# Nanobody variants against a DUF5666 domain-containing protein

Target, a DUF5666 domain-containing protein from the Bacteroidota/Chlorobiota group: MKNTLLIALLTSLLIAFTSCGHQTDAVESGTYDGTVKEVEAEKSEIYVETKDGKTLELYFIEKTRLTKNGEVVEFSALKEGQKVTVKVEKVGKRLDPLKVQIKE

Starting nanobody, numbered sequentially along the chain: QVQLQESGGGLVQAGGSLRLSCAASGRIDYHILKGWYRQAPGKEREFVATITVFGGTNYADSVKGRFTISRDNAKNTVYLQMNSLKPEDTAVYYCAAREATSDRGPLGAVSNITYWGQGTQVTVSS

In silico complex, binder last:
């Protein structure tokens, strides 16, 4: 009984962490490896968690190049959990994705 | 240094159709969204329709099923096809474009728009 209640509480907390409060980070211009944590197709936007635990909010801009296996792909190829390499340009306080490469 | 030039406005009878165009020029590579907004006399500017880089669309409830936003990337032009027009659609229609910001507010909220066109009048007579 007690262990079951504790497990339920931990599960609820984990769910809350995955959906609660997008804390995003500023990084310098450069290339980062990471994992896609969220895909917002209606916004042409993804969230990428870098290997060092930073969360990048990336809105695709008109010049963003999205590839998989060296080929340009549709936005629908992006899925949560995918490994990616992103090249970003820091413009003031925002990060503009120049390239997004799905690694698989 | 972005210019947004609307065209296609005018006078049309209720039930009619009109197609608006918005040609974008200048430093457009950084846009994340383009869209259409409208302002009727005595009212605040309101969202009508938006389209993102990869074609995600969003519409105000009042125009769903009647209006269609589309884009022609080769011409850097966004269109608003307006069908089944009603007198309450009468307004100045504005083309808009947005760059990314650090703000997390609604993507197409009026306060988040970076660039506005000069507007084109649409008048729907009963």
């Amino acid at each position: 009984m007690k262990n079951t209640l504790l497990i339920a509480l931990l599960t609820s907390l984990l769910i809350a962490f995955t959906s609660c409060g997008h804390q995003t980070d500023a990084v310098e211009s450069g290339t980062y490896d990471g994992t896609v944590k969220e895909v917002e197709a209606e916004k042409s936007e993804i969230y990428v968690e870098t290997k060092d635990g930073k969360t990048l909010e990336l809105y695709f801009i008109e010049k963003t190049r999205l590839t998989k296996n060296g080929e340009v792909v549709e936005f629908s190829a992006l899925k949560e959990g995918q490994k990616v390499t992103v090249k970003v340009e820091k413009v003031g306080k925002r990060l503009d994705p120049l390239k997004v490469q799905i690694k698989e | 240094q972005v210019q947004l030039q609307e065209s296609g406005g005018g006078l049309v009878q209720a039930g009619g159709s009109l197609r608006l165009s918005c040609a974008a020029s200048g430093r457009i590579d950084y846009h994340i969204l383009k869209g259409w907004y409208r302002q009727a006399p005595g009212k605040e500017r309101e969202f009508v329709a938006t389209i993102t880089v990869f074609g995600g669309t969003n519409y105000a409830d009042s125009v769903k099923g009647r209006f269609t936003i589309s884009r022609d990337n080769a011409k850097n032009t966004v269109y608003l096809q307006m069908n089944s027009l009603k007198p309450e659609d009468t307004a100045v229609y504005y083309c808009a474009a947005r760059e990314a910001t650090s703000d997390r507010g609604p993507l197409g909220a009026v306060s988040n728009i970076t660039y506005w066109g000069q507007g084109t009048q649409v008048t729907v007579s009963s």

All structures and binding outcomes here are computed predictions, not experimental measurements.

## Candidate 1

The starting nanobody is the baseline, and the edit is K to H at position 34, in CDR1. K34 forms a salt bridge with target E62. Where this edit is made, the binder's predicted affinity slips.

No reliable binding pose emerges. Histidine is shorter and mostly neutral, so it probably cannot replace lysine opposite the carboxylate.

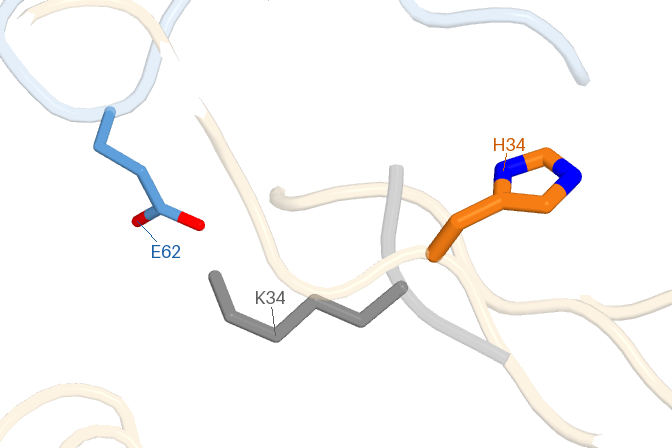
K to H at position 34, overlaid on the baseline pose, with the old side chain gray, the new one orange and target E62 blue. The close-ups each come from a single predicted structure, whose polar contacts are dashed; only those that persist from model to model count as bonds in the text.

## Candidate 2

The edits are Y to G at position 30 (CDR1) and F to M at position 54 (CDR2). Y30 lies against target I61 and K63, hydrogen-bonding to the latter. F54 rests on target F60 and F75, and its backbone bonds to S44. Predicted binding under these edits is impaired.

The binder's placement is uncertain. Losing either aromatic ring could be responsible.

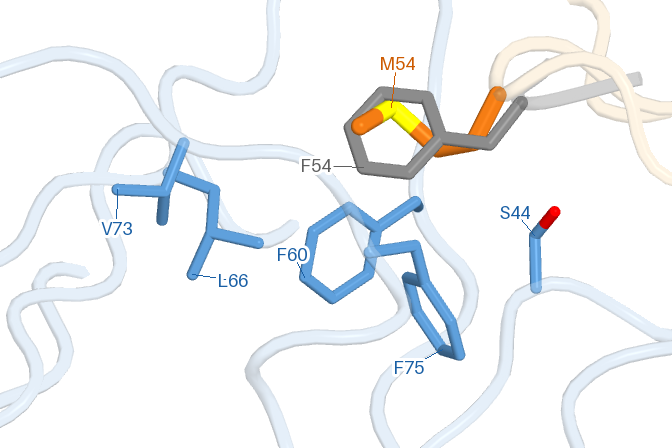
F to M at position 54, with target S44, F60 and F75.

## Candidate 3

This candidate pairs D to R at position 29 (CDR1) with T to H at position 57 (CDR2). D29 makes backbone-to-backbone hydrogen bonds with target E62 and K63 and leans on K63, while T57 only grazes target E42. Predicted affinity annotation (both edits): decline from the baseline.

The complex is not confidently modelled. Arginine may repel target K63, though its effect is not isolated.

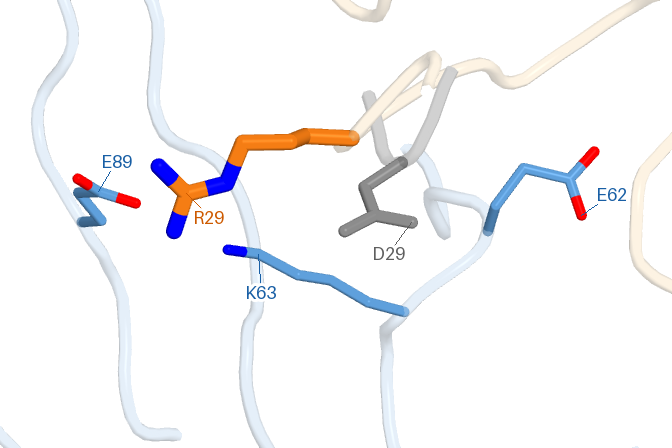
D to R at position 29, overlaid on the baseline pose near target E62, K63 and E89.

## Candidate 4

The edits are I to V at position 32 (CDR1) and T to Q at position 52 (CDR2). I32 contacts target Y59 and I61, while T52 sits against target K43 and hydrogen-bonds to S44. Where both edits are made, modelled affinity slips.

No dependable pose results. Valine may be too short, glutamine too long, or both.

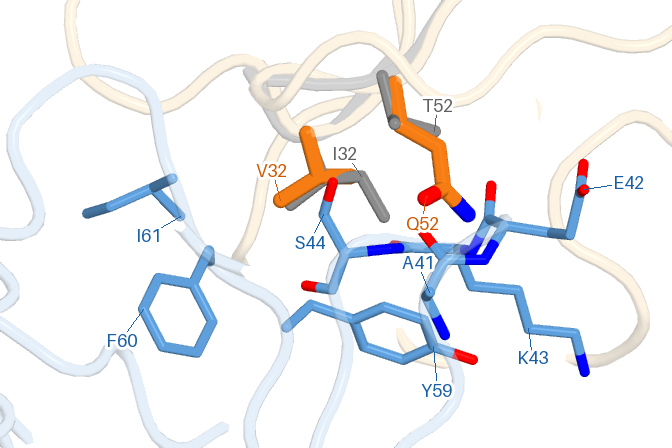
I to V at position 32 and T to Q at position 52, overlaid on the baseline pose near target K43, S44, Y59 and I61.

## Candidate 5

T to L at position 52 alone replaces the threonine that meets target K43 and S44. Binding under this edit is predicted to be impaired.

The new contacts cannot be read reliably. Leucine adds bulk and lacks a hydroxyl, which probably costs the bond to target S44.

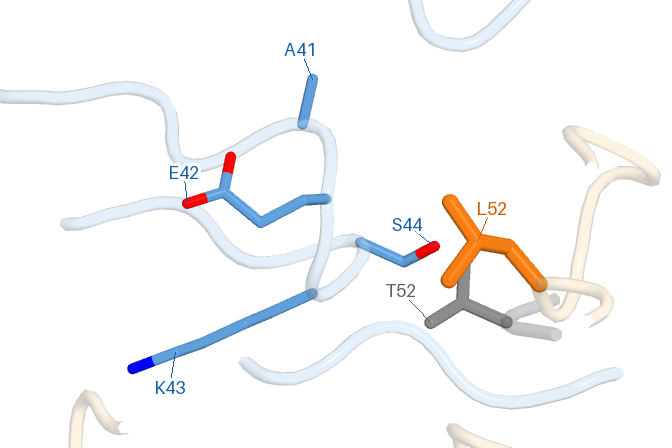
T to L at position 52, with target E42, K43 and S44.

## Candidate 6

The edit is V to L at position 53, in CDR2, where valine nestles against target F60, I61 and E62. Computed affinity annotation (V to L): decline from the baseline.

The pose is unresolved. Both residues are hydrophobic, so the likely problem is leucine's length or different branching.

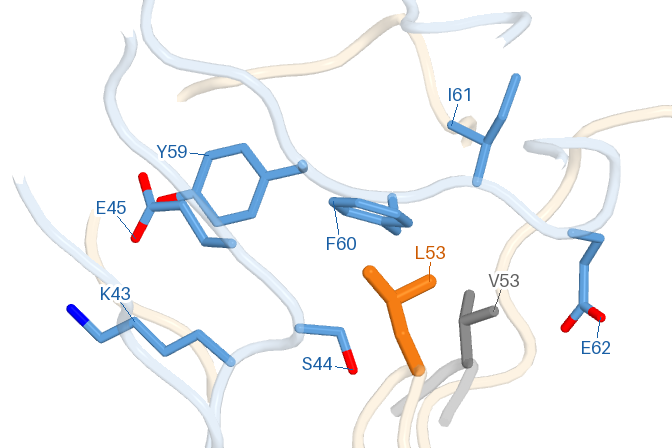
V to L at position 53, overlaid on the baseline pose near target F60, I61 and E62.

## Candidate 7

The edit is A to N at position 100, in CDR3. A100 touches target Y59. Where this edit is made, predicted affinity climbs sharply, and the candidate becomes the baseline.

N100 lies against target Y59 and R94, and its backbone bonds to R94. It also hydrogen-bonds to target D96 and the L95 backbone. A neutral amide that can donate hydrogen bonds appears well suited to this polar strand. Elsewhere, binder T52 gains a bond to the target E42 backbone and binder R27 no longer sits near the like charge of target R94, although binder Y30 loses its bond to target K63.

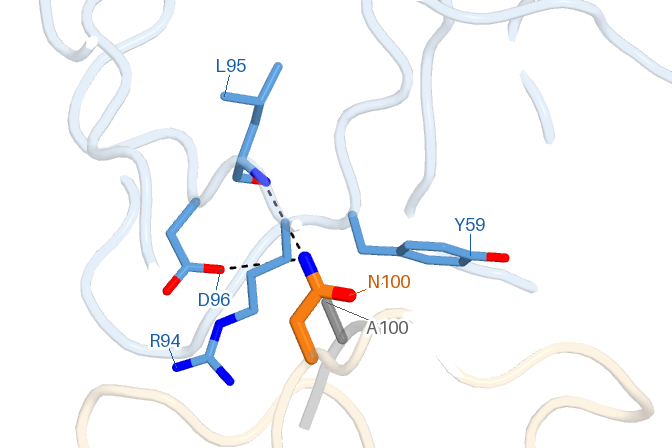
A to N at position 100, with target Y59, R94, L95 and D96.

## Candidate 8

The edits are Y to G at position 30 and T to A at position 52. Y30 rests on target I61 and K63. T52 contacts target K43 and bonds to S44 and the E42 backbone. Modelled binding under this pair is impaired.

G30 only skims target I61 and R94, and A52 touches target K43 and S44 without hydrogen bonds. Binder D29 also loses its backbone bond to target K63. Either truncation could explain the decline.

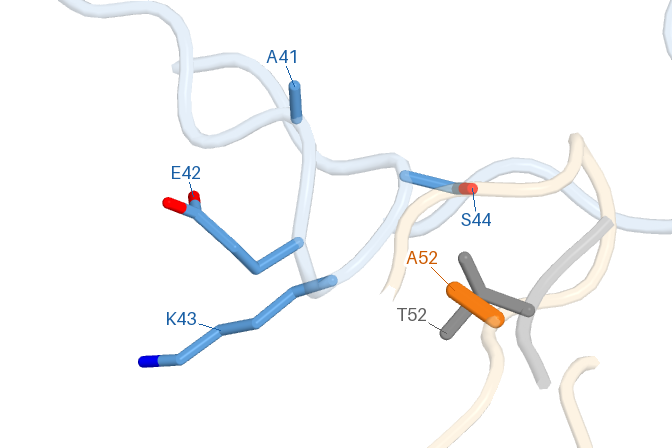
T to A at position 52, with target E42, K43 and S44.

## Candidate 9

The edit is N to D at position 100, where asparagine contacts target Y59 and bonds with R94, L95 and D96. Predicted affinity annotation (N to D): steep decline from the baseline.

D100 keeps the contacts with target Y59 and R94 but loses the bonds to L95 and D96. Aspartate has nearly the same shape, so the likely causes are the missing hydrogen-bond donor and a negative charge beside target D96.

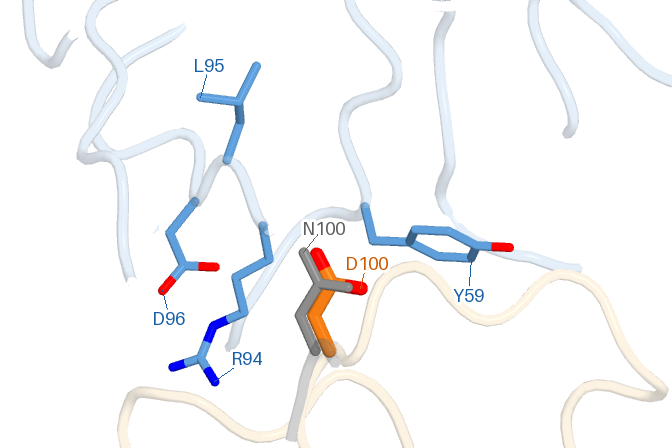
N to D at position 100, with target Y59, R94, L95 and D96.

## Candidate 10

Y to I at position 30 accompanies K to H at position 34. Y30 covers target I61 and K63, and K34 pairs with target E62. Where these edits are made, expected affinity falls sharply.

No trustworthy pose is found. H34 is unfavorable by itself in candidate 1, so a lost salt bridge plausibly contributes. The share due to I30 is unknown.

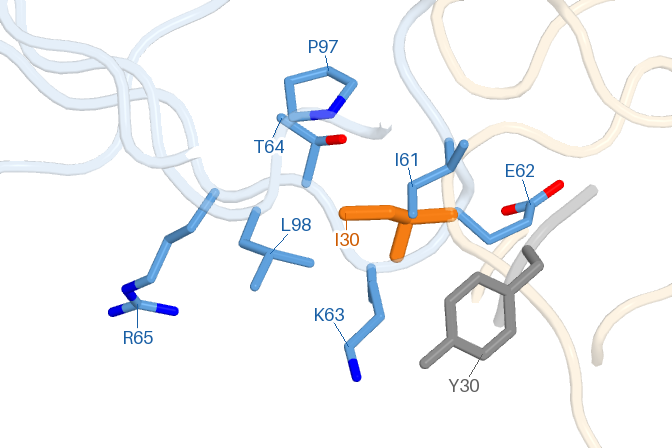
Y to I at position 30, overlaid on the baseline pose near target I61, E62 and K63.

## Candidate 11

T to L at position 52 is now made on the baseline carrying N100. Here T52 touches target K43 and bonds to S44 and the E42 backbone. Predicted binding under this edit is severely impaired.

As in candidate 5, the binder has no settled placement. Leucine seems a poor substitute for the small hydroxyl-bearing side chain in either background.

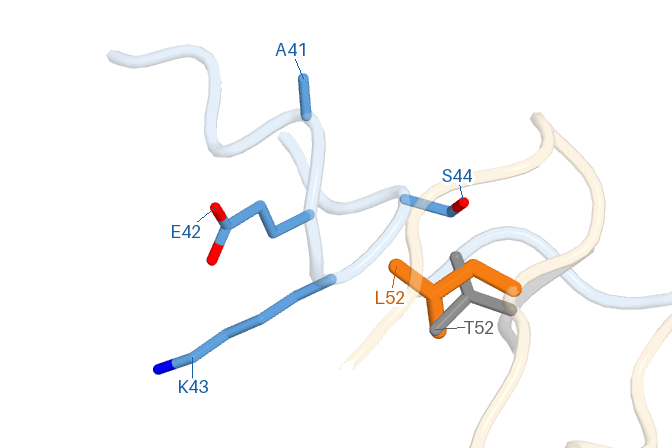
T to L at position 52, overlaid on the baseline pose near target E42, K43 and S44.

## Candidate 12

The edit is I to D at position 32, whose isoleucine lies against target Y59 and I61. Modelled affinity annotation (I to D): large decline from the baseline.

The pose is too uncertain to interpret. Burying a carboxylate against these largely nonpolar side chains would probably strip away its water without supplying a charged partner.

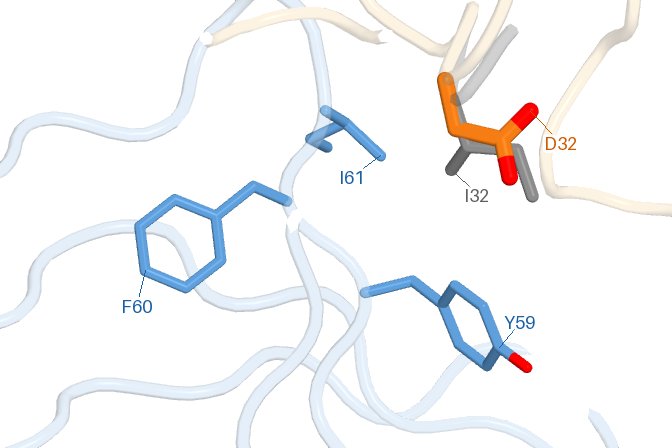
I to D at position 32, with target Y59, F60 and I61.

## Candidate 13

The edit is L to Q at position 107, in CDR3. L107 presses against target K43 and Y59. Where this edit is made, computed affinity drops steeply.

No convincing complex is predicted. Leucine likely covers the tyrosine ring and the lysine's hydrocarbon stem, a surface less suited to a polar amide.

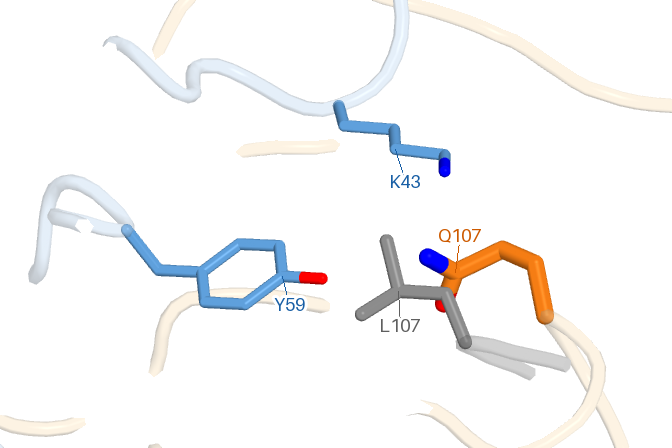
L to Q at position 107, overlaid on the baseline pose near target K43 and Y59.

## Candidate 14

The edit is S to P at position 102, in CDR3, where serine only brushes target K93. Predicted binding under this edit is greatly improved, and P102 joins N100 in the baseline.

P102 rests against target R94, and binder N100 gains a hydrogen bond to that same arginine. Proline offers a nonpolar ring and restricts the backbone, so it may also hold the loop in a favorable shape.

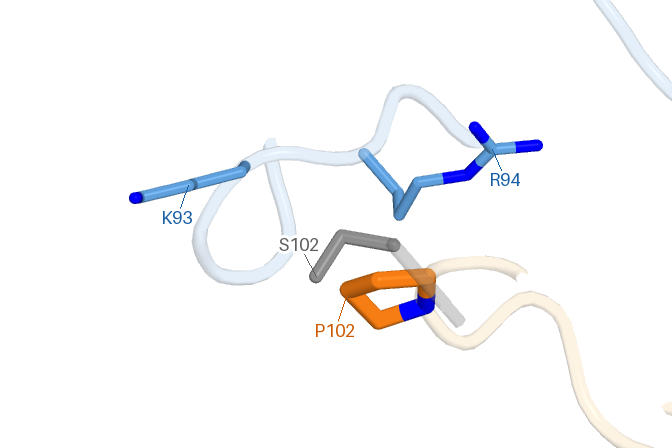
S to P at position 102, with target K93 and R94.

## Candidate 15

The edits are Y to F at position 30 and F to V at position 54. In this baseline, Y30 contacts target I61 and K63 and hydrogen-bonds to K63. F54 meets target F60, L66 and F75, with a backbone bond to S44. Expected affinity annotation (both edits): large decline from the baseline.

F30 keeps the packing but loses the hydrogen bond. V54 touches only target S44 and F75, without the backbone bond, and binder P102 parts from target R94. Poorer filling of the hydrophobic patch is a plausible cause, but the missing hydroxyl may matter too.

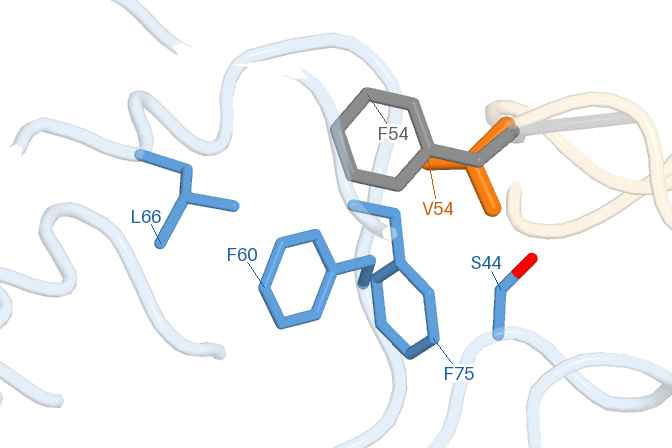
F to V at position 54, with target S44, F60, L66 and F75.

## Candidate 16

The edit is D to K at position 29. D29 pairs its backbone with target E62 and K63 and lies against K63. Where this edit is made, predicted affinity falls a long way.

The backbone bonds survive, but K29 puts a positive charge near target K63. The salt bridge from binder K34 to target E62 disappears, as does the contact between binder P102 and target R94. Repulsion probably unsettles the wider interface, consistent with the arginine in candidate 3.

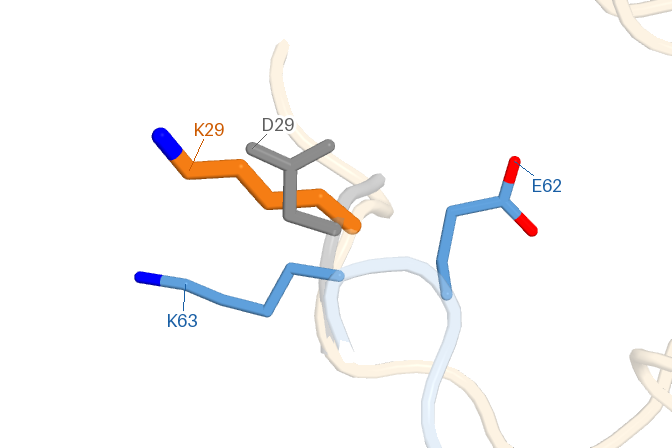
D to K at position 29, with target E62 and K63.

## Candidate 17

The edit is I to E at position 28, a CDR1 residue in marginal contact with target E62. Computed binding under this edit is impaired.

E28 remains just as peripheral, while binder D103 comes near the like-charged target E57. These contacts do not clearly explain the decline.

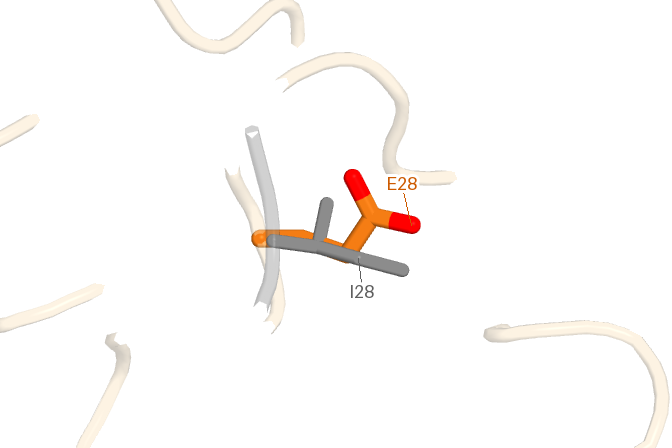
I to E at position 28, with no target residue near enough to be drawn.

## Candidate 18

The edit is N to K at position 100. N100 touches target Y59 and R94 and hydrogen-bonds to R94, D96 and the L95 backbone. Predicted affinity annotation (N to K): steep decline from the baseline.

K100 keeps the packing and forms a salt bridge with target E57, while binder E99 pairs with target R94. However, asparagine's hydrogen bonds are gone, and binder P102 no longer rests on target R94. The new charge pairs apparently cannot make up for the compact amide's fit.

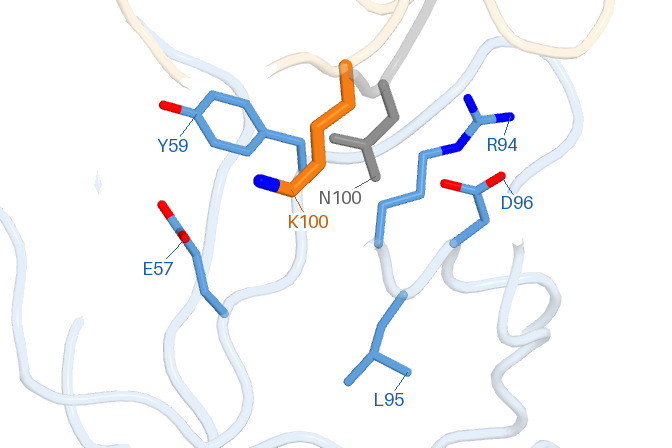
N to K at position 100, with target E57, Y59, R94, L95 and D96.

## Candidate 19

The edits, both in CDR1, are H to I at position 31 and I to L at position 32. H31 makes a backbone-to-backbone bond with target E62, and I32 contacts target Y59 and I61. Where these edits are made, modelled affinity climbs, and both enter the baseline.

I31 keeps the backbone bond, while L32 touches target Y59 but not I61. Binder D103 again approaches target E57. The contacts offer no clear reason for the gain, and neither edit can be credited alone.

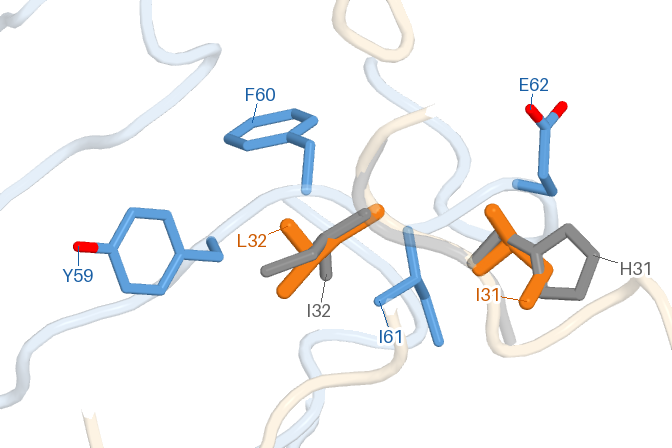
H to I at position 31 and I to L at position 32, with target Y59, F60, I61 and E62.

## What this target wants from a binder

Candidate 19 ranks highest, with a confidently modelled interface and far better predicted binding than the start. It carries H to I at position 31, I to L at position 32, A to N at position 100 and S to P at position 102.

Final sequence: QVQLQESGGGLVQAGGSLRLSCAASGRIDYILLKGWYRQAPGKEREFVATITVFGGTNYADSVKGRFTISRDNAKNTVYLQMNSLKPEDTAVYYCAARENTPDRGPLGAVSNITYWGQGTQVTVSS

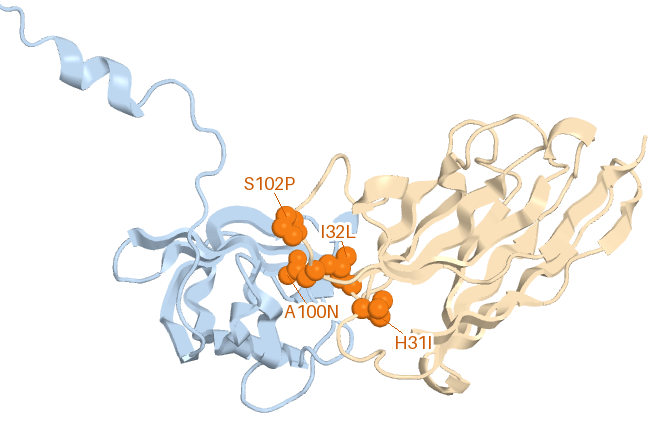
The whole final complex, with the target pale blue, the binder pale orange and side chains that differ from the start as orange spheres.

In CDR3, the predictions favor asparagine at position 100, hydrogen-bonding along target R94, L95 and D96, and proline at 102 against target R94. Position 107 appears to need a nonpolar side chain such as leucine over target K43 and Y59.

In CDR1, backbone bonds from positions 29 and 31 hold the target loop at E62 and K63. The favored design keeps binder D29 and Y30 beside target K63, with salt bridges from binder K34 and framework R71 to target E62. Position 32 suits a hydrophobic residue against target Y59, and leucine there ranks best when paired with isoleucine at 31.

In CDR2, the predictions favor a small, hydrogen-bonding threonine at 52 and a compact valine at 53. Phenylalanine at 54 covers target F60 and F75, though the evidence for the aromatics at 30 and 54 comes only from paired edits.

The predictions argue against aspartate or lysine at 100, positive charge at 29, acidic residues at 28 or 32, histidine at 34, leucine at 52 or 53, and glutamine at 107.